# A minibinder against a MoaD/ThiS family protein

The target was a MoaD/ThiS family protein from Chloroflexota, and the starting design was a helical minibinder of 94 residues.

Target sequence: MGKLRILSKLGDTTVQWDTTRGAEEAVREAERIFRQEIAAGSTAFRVSAAAPGERIVSFDPHAEQIVIVPRVAGG

Starting design: MSAQELLEKLIKEGFNYLFGGSVDTEELVEEFFSSEDLLESYKLFKQTFNIIVDFYIEKSPKKKKRLEEFKKEFEEKFKELEKLIEEEEEEESQ

Every structure and outcome described here was a computational prediction, and none was measured in a laboratory.

The binder lay across the target's strands and neighbouring loops. Its Phe19, Val23, Leu28 and Phe32 gathered around target Leu7, while its loop residues Ser22 and Asp24 made backbone hydrogen bonds with target Lys9 and Ser8. Binder helix 3 ran from target Ala49 to Val72, placing Ile51, Ile52 and Phe55 against target Phe45.

## 1. Ile51→Val

Binder Ile51, in helix 3, rested against target Phe45 and Gly53. With valine there, the variant was expected to be a stronger binder and became the running best. Val51 kept both contacts and added target Glu54. The smaller branched side chain may have let the helix settle more closely against this loop.

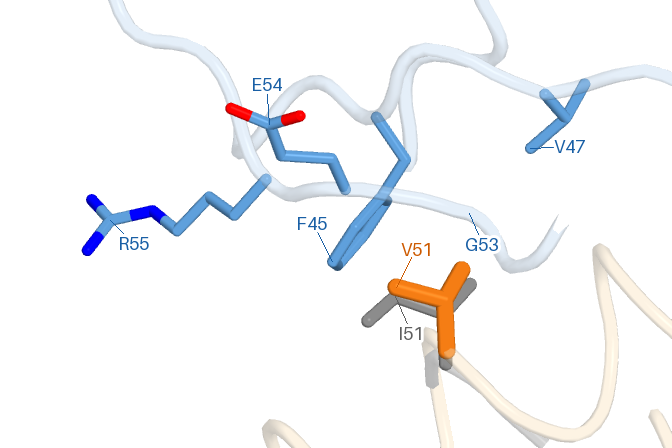
Ile51→Val, with the old side chain in gray, the new one in orange, and target residues including Phe45, Gly53 and Glu54 in blue. These views use one predicted model apiece and draw its polar contacts as dashes; a bond that most other predictions lack is treated as absent in the text.

## 2. Phe19→Tyr and Thr48→Leu

Binder Phe19, in helix 1, touched target Leu7 and Val69, while Thr48, in helix 3, touched target Val47 and Val67. The pair of replacements was expected to give a far weaker binder and was discarded.

The binder adopted a different pose. Tyr19 hydrogen-bonded to the backbone of target Ser48, Ala49 and Ala51, and Leu48 met target Leu7, Phe45, Val67 and Val69. An added hydroxyl or a bulkier side chain could each have disturbed the original nonpolar fit.

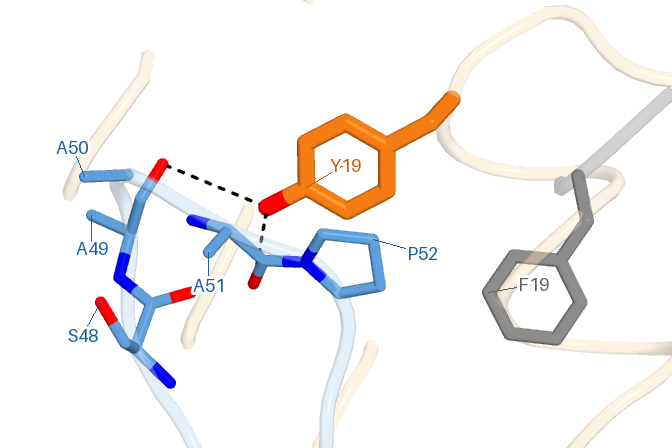
Phe19→Tyr beside target Ser48 to Pro52, with the old binder laid onto the new pose.

## 3. Glu31→Lys and Val51→Ile

Binder Glu31, in helix 2, lay against the similarly charged target Asp12, and Val51 touched target Phe45, Gly53 and Glu54. This variant was expected to be a far weaker binder than the running best.

Lys31 only grazed target Arg5 and Asp12, so the charge reversal yielded no salt bridge. Ile51 lost the Glu54 contact. Undoing the earlier valine replacement probably accounted for some of the decline, but the share due to lysine remained unknown.

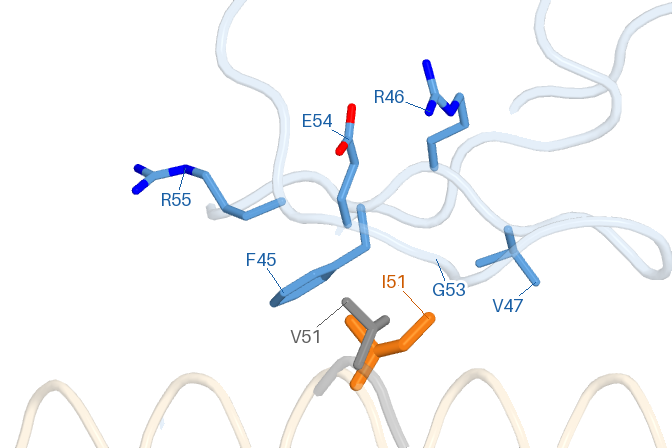
Val51→Ile near target Phe45, Gly53 and Glu54.

## 4. Gln4→Arg and Ser22→Lys

Binder Gln4, in helix 1, had no lasting contact with the target, whereas Ser22 paired its backbone with that of target Lys9. The result was expected to be a stronger binder, and both replacements joined Val51 in the running best.

Lys22 retained the backbone bond, leaned on target Pro70 and hydrogen-bonded to the backbone of target Arg71. Arg4 stayed out of contact. The new interactions offered a plausible explanation, although neither replacement was tested alone.

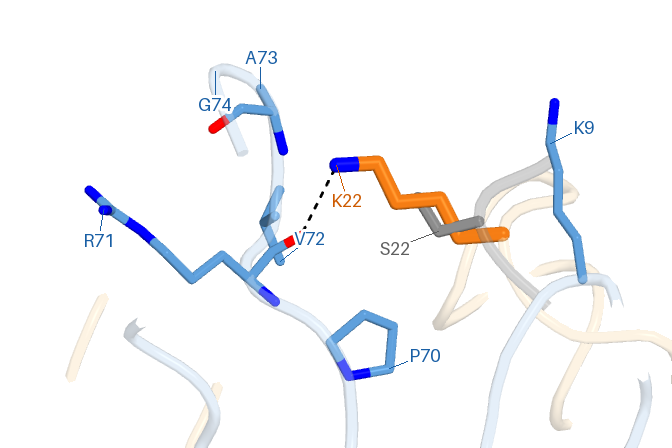
Ser22→Lys with target Lys9, Pro70 and Arg71.

## 5. Glu40→Asn and Leu44→Lys

In binder helix 3, Glu40 brushed target Ala49, and Leu44 sat against target Val47 and Ser48. Replacing both was expected to make a far weaker binder, so the running best stood.

The pose changed, with Asn40 hydrogen-bonding to target Lys9 and Lys44 lying on target Val69. Burying a charge where leucine had covered valine would probably have been costly, though the replacement at position 40 may also have contributed.

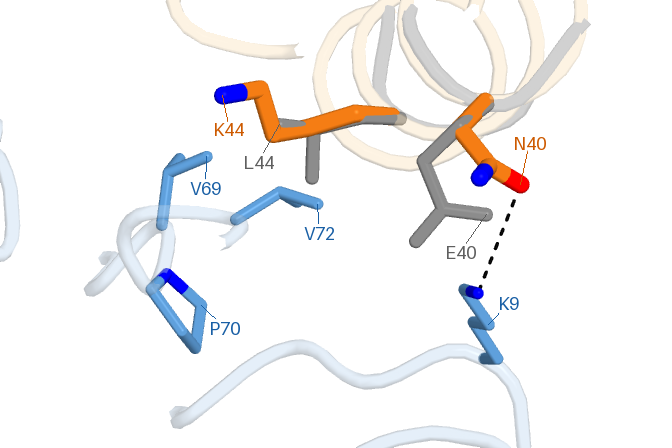
Leu44→Lys and Glu40→Asn near target Lys9 and Val69, with the old binder laid onto the new pose.

## 6. Phe19→Gln and Phe32→Leu

Binder Phe19 covered target Leu7 and Val69, and Phe32, in helix 2, covered target Arg5, Gln65 and Val67. Without these two rings, the variant was expected to be a weaker binder and was set aside.

Gln19 made only glancing contacts, and Leu32 reached Arg5 alone. Other binder residues picked up contacts with target Leu7 and Val69, but these apparently did not make up for the broad aromatic surfaces.

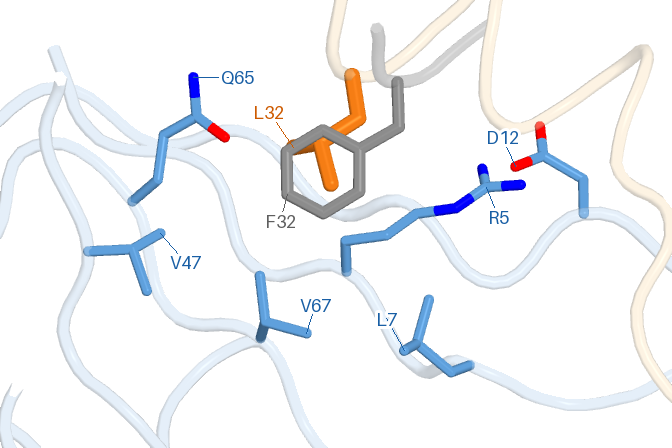
Phe32→Leu facing target Arg5, Gln65 and Val67.

## 7. Lys22→Asp and Lys59→Asp

Binder Lys22 engaged target Lys9, Pro70 and Arg71, while Lys59, in helix 3, had no regular partner. The variant with two aspartates was expected to be a stronger binder and became the running best.

Asp22 only skimmed target Lys9, as Asp59 did target Arg71. Elsewhere, binder Leu18 gained a backbone hydrogen bond with target Gly74, Phe15 reached target Leu7, and Phe19 reached target Ser8. Binder Val23 left target Leu7 and Pro70, and Asp24 lost its bond to target Ser8. The benefit may have come from this rearrangement, or from placing negative charge near two basic target residues.

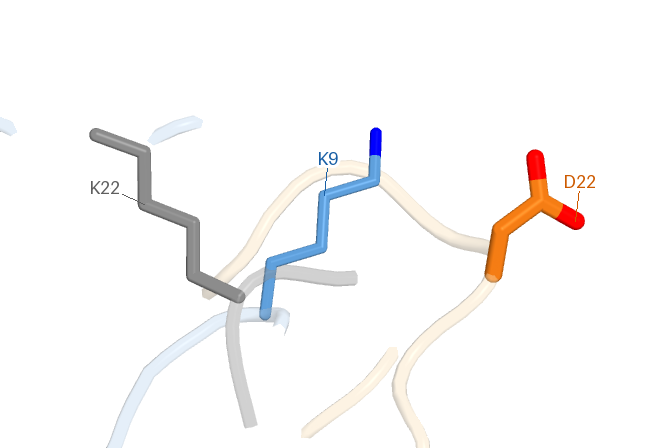
Lys22→Asp beside target Lys9, with the old binder laid onto the new pose.

## 8. Leu28→Ile

Binder Leu28, in helix 2, touched target Leu7, Gly11 and Asp12, and its backbone hydrogen-bonded to target Arg5. Its isomer was expected to give a weaker binder and was not kept.

Ile28 preserved all of these except Gly11. The bond from binder Leu18 to target Gly74 also disappeared, along with Phe19's contacts with target Leu7 and Ser8. Branching nearer the backbone seemed to suit this surface less well.

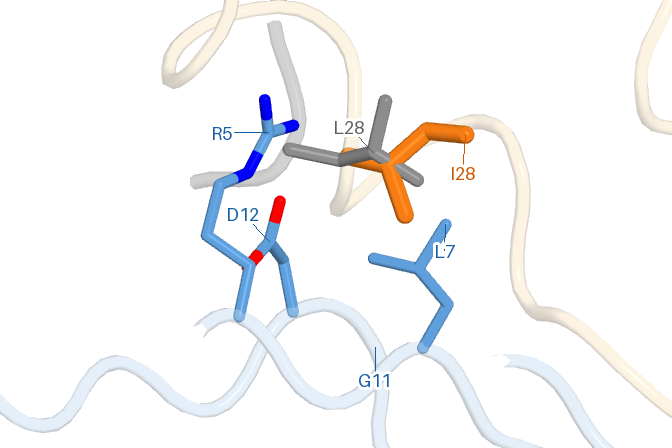
Leu28→Ile among target Arg5, Leu7, Gly11 and Asp12.

## 9. Lys43→Leu

Binder Lys43, in helix 3, lay against target Ala49. The leucine variant was expected to be a weaker binder than the running best. Leu43 still touched Ala49, so the local contacts did not explain the result. Farther away, binder Phe15, Leu18 and Phe19 lost the contacts gained in variant 7.

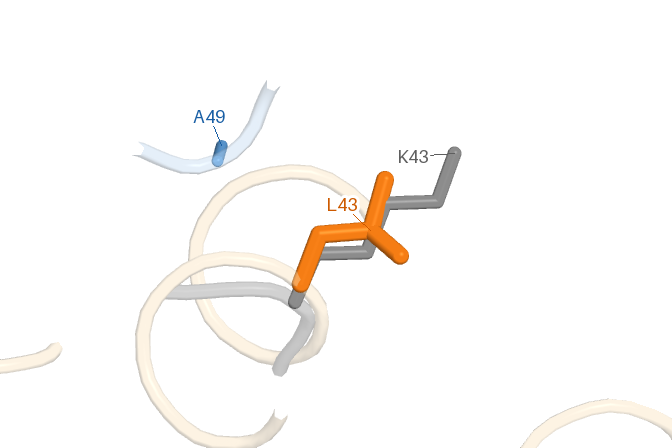
Lys43→Leu next to target Ala49.

## 10. Asp22→Lys and Glu90→Lys

Binder Asp22 scarcely reached target Lys9, and Glu90, in helix 4, made no persistent contact. With lysine at both positions, a weaker binder was expected, and neither replacement was retained.

Lys22 recovered its backbone bond with target Lys9 and its contact with Pro70, while Lys90 found no partner. Binder Leu18 released target Gly74, and Phe19 left target Leu7 and Ser8. These losses may have outweighed the gains in the loop.

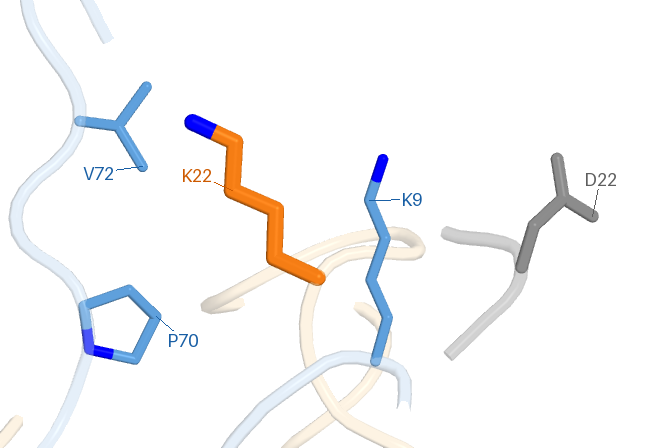
Asp22→Lys near target Lys9, Pro70 and Val72, with the old binder laid onto the new pose.

## 11. Asp22→Lys

Here binder Asp22, at the fringe of target Lys9, was replaced alone. The variant was expected to be a weaker binder, leaving the running best unchanged.

Lys22 engaged target Lys9, Pro70 and Arg71, but binder Phe15 and Phe19 lost target Leu7, and Leu18 lost target Gly74. This comparison isolated a preference for aspartate in this design, even though lysine made more direct contacts. Aspartate probably acted through its charge or through the seating of helix 1.

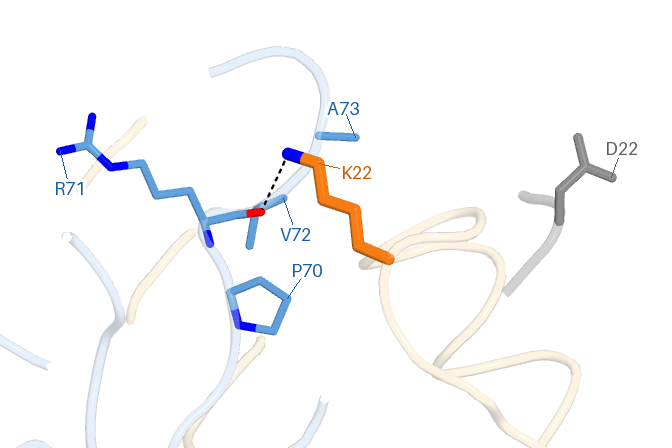
Asp22→Lys alongside target Pro70 to Ala73, with the old binder laid onto the new pose.

## 12. Thr25→Ser

Binder Thr25, in helix 2, had no sustained contact with the target. Serine was expected to make the design a weaker binder and was dropped. Ser25 likewise had no partner, although binder Glu31 lost its contact with target Thr14. The contacts gave no clear explanation, but an indirect effect on helix 2 was possible.

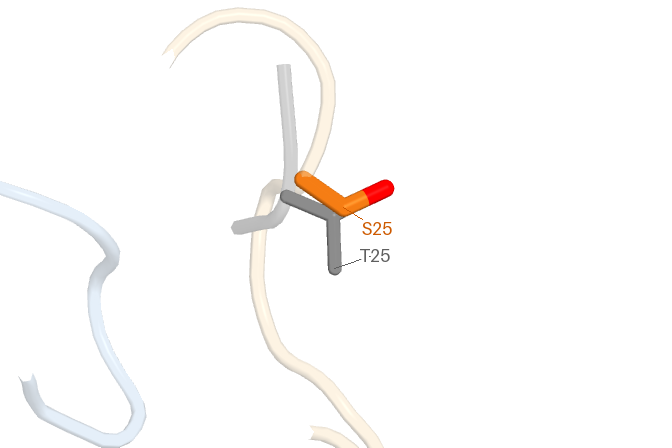
Thr25→Ser, with no target residue close enough to be drawn.

## 13. Asp22→Lys and Gln47→Asn

Binder Asp22 lightly touched target Lys9, and Gln47, in helix 3, rested on target Ala51. Compared with the running best, this combination was expected to be a weaker binder.

Asn47 hydrogen-bonded to the backbone of target Ser48, Ala49 and Ala51 and touched Pro52. Lys22 only brushed target Ser8 and Lys9, and binder Val23 and Asp24 lost their hold on Lys9. Because lysine had been unfavorable alone, the effect of asparagine could not be judged.

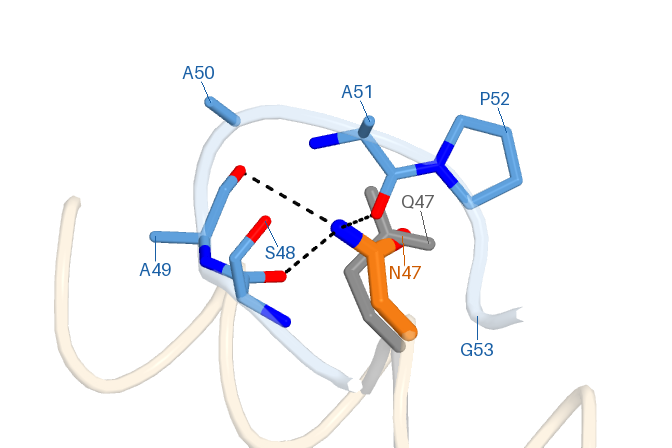
Gln47→Asn beside target Ser48 to Gly53.

## 14. Asp22→Lys and Lys43→Leu

These replacements fell at binder Asp22, just within reach of target Lys9, and Lys43, which touched target Ala49. Together they were expected to produce a far weaker binder and were discarded.

Lys22 lay against Lys9, and Leu43 kept Ala49. Binder Asp24 lost its backbone bond with Lys9, while binder Glu27 and Glu40 approached the acidic target residues Asp12 and Glu64. Each replacement had been unfavorable alone, and their costs appeared to accumulate.

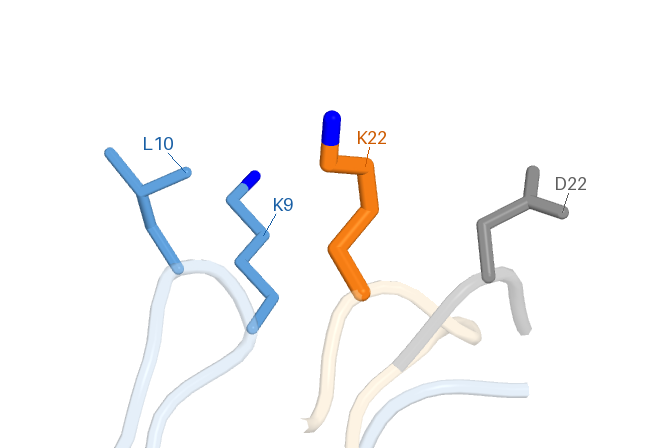
Asp22→Lys near target Lys9 and Leu10.

## 15. Val23→Leu

Binder Val23, in the loop, leaned on target Lys9. A weaker binder was expected with leucine, so valine stayed. Leu23 reached target Gly11 as well as Lys9, but neighbouring Asp24 lost its backbone bond with Lys9. The larger side chain may have pushed the two backbones out of alignment.

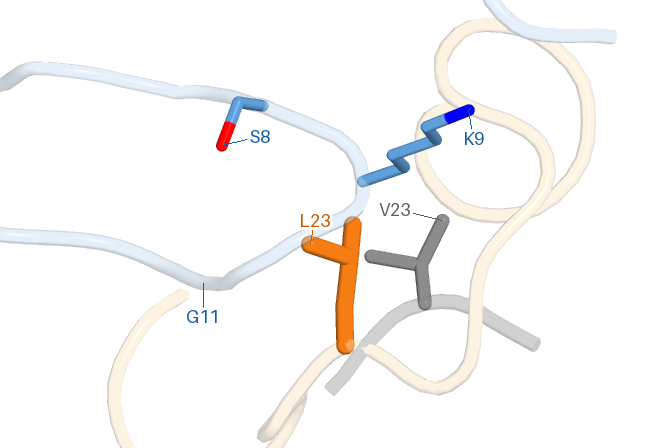
Val23→Leu with target Ser8, Lys9 and Gly11.

## 16. Asp22→Lys and Leu28→Ile

Binder Asp22 grazed target Lys9, while Leu28 engaged target Arg5, Leu7, Gly11 and Asp12. The double variant was expected to be a weaker binder and was not carried forward.

Lys22 met target Lys9, Pro70 and Arg71, but Ile28 retained only Leu7. Binder Phe19 moved from target Leu7 and Ser8 to Arg71 and Val72, and Leu18 switched its backbone bond from target Gly74 to Ala73. This again suggested a less favorable seating of helix 1.

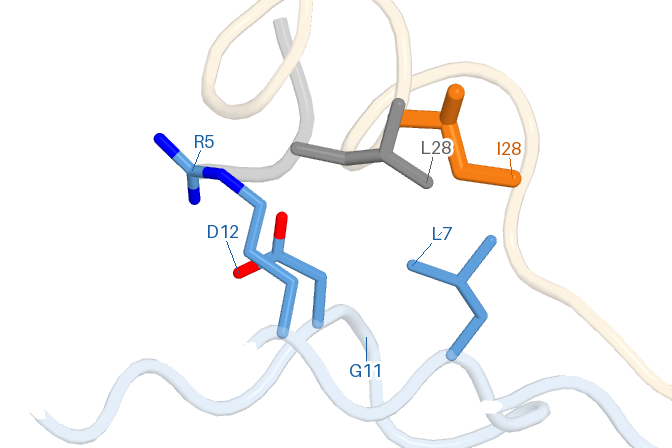
Leu28→Ile facing target Arg5, Leu7, Gly11 and Asp12.

## 17. Asn50→Tyr

Binder Asn50, in helix 3, had no stable target contact. The tyrosine variant was expected to bind about as well as the running best, which remained in place. Tyr50 found no partner either, so its ring probably added little to the interface.

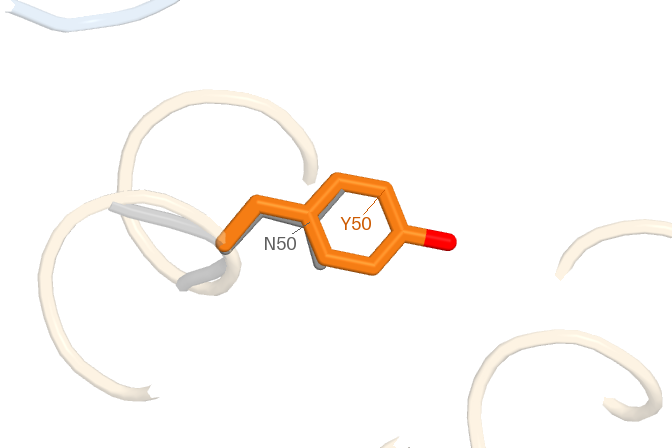
Asn50→Tyr, with no target residue near enough to be shown.

## The final design and the target's preferences

The overall best was variant 7, carrying Gln4→Arg, Ser22→Asp, Ile51→Val and Lys59→Asp. It was expected to be a far stronger binder than the starting design, and its interface was predicted with confidence.

Final design: MSARELLEKLIKEGFNYLFGGDVDTEELVEEFFSSEDLLESYKLFKQTFNVIVDFYIEDSPKKKKRLEEFKKEFEEKFKELEKLIEEEEEEESQ

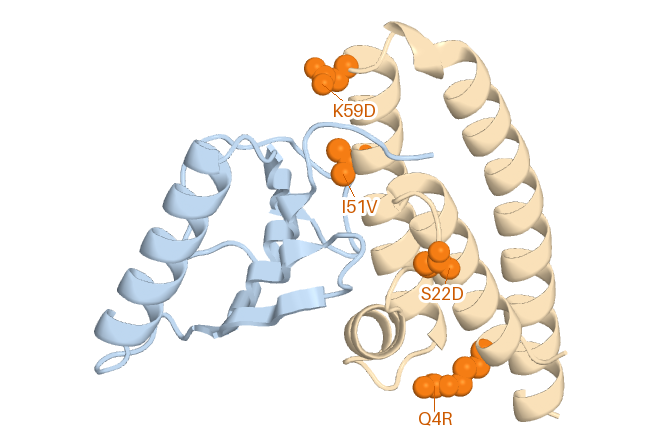
The final complex, with the target in pale blue, the binder in pale orange and the side chains that differ from the start as orange spheres.

The predictions favored nonpolar cover over two regions of the target's strands. Binder Phe15, Phe19 and Leu28 surrounded target Leu7, with Phe32 nearby on target Arg5. Binder Thr48, Val51, Ile52, Phe55 and Tyr56 spanned target Phe45, Val47, Val67 and Val69. Shape mattered in both regions, with leucine preferred to isoleucine at position 28 and valine preferred to isoleucine at 51.

Around these regions, the favored design made backbone bonds from binder Leu18 to target Gly74 and from Asp24 to target Lys9, plus a salt bridge from Glu31 to target Lys3. Single replacements supported aspartate over lysine at binder position 22, valine over leucine at 23, threonine over serine at 25 and lysine over leucine at 43. The separate contributions of binder Arg4 and Asp59 remained unresolved.

The predictions disfavored variants with more polar side chains at binder position 19, lysine at 31 or 44, or leucine at 32 or 48, although each was tested only in a pair. On the whole, they favored closely fitting nonpolar side chains over the strands and a compact, acidic binder loop beside target Lys9.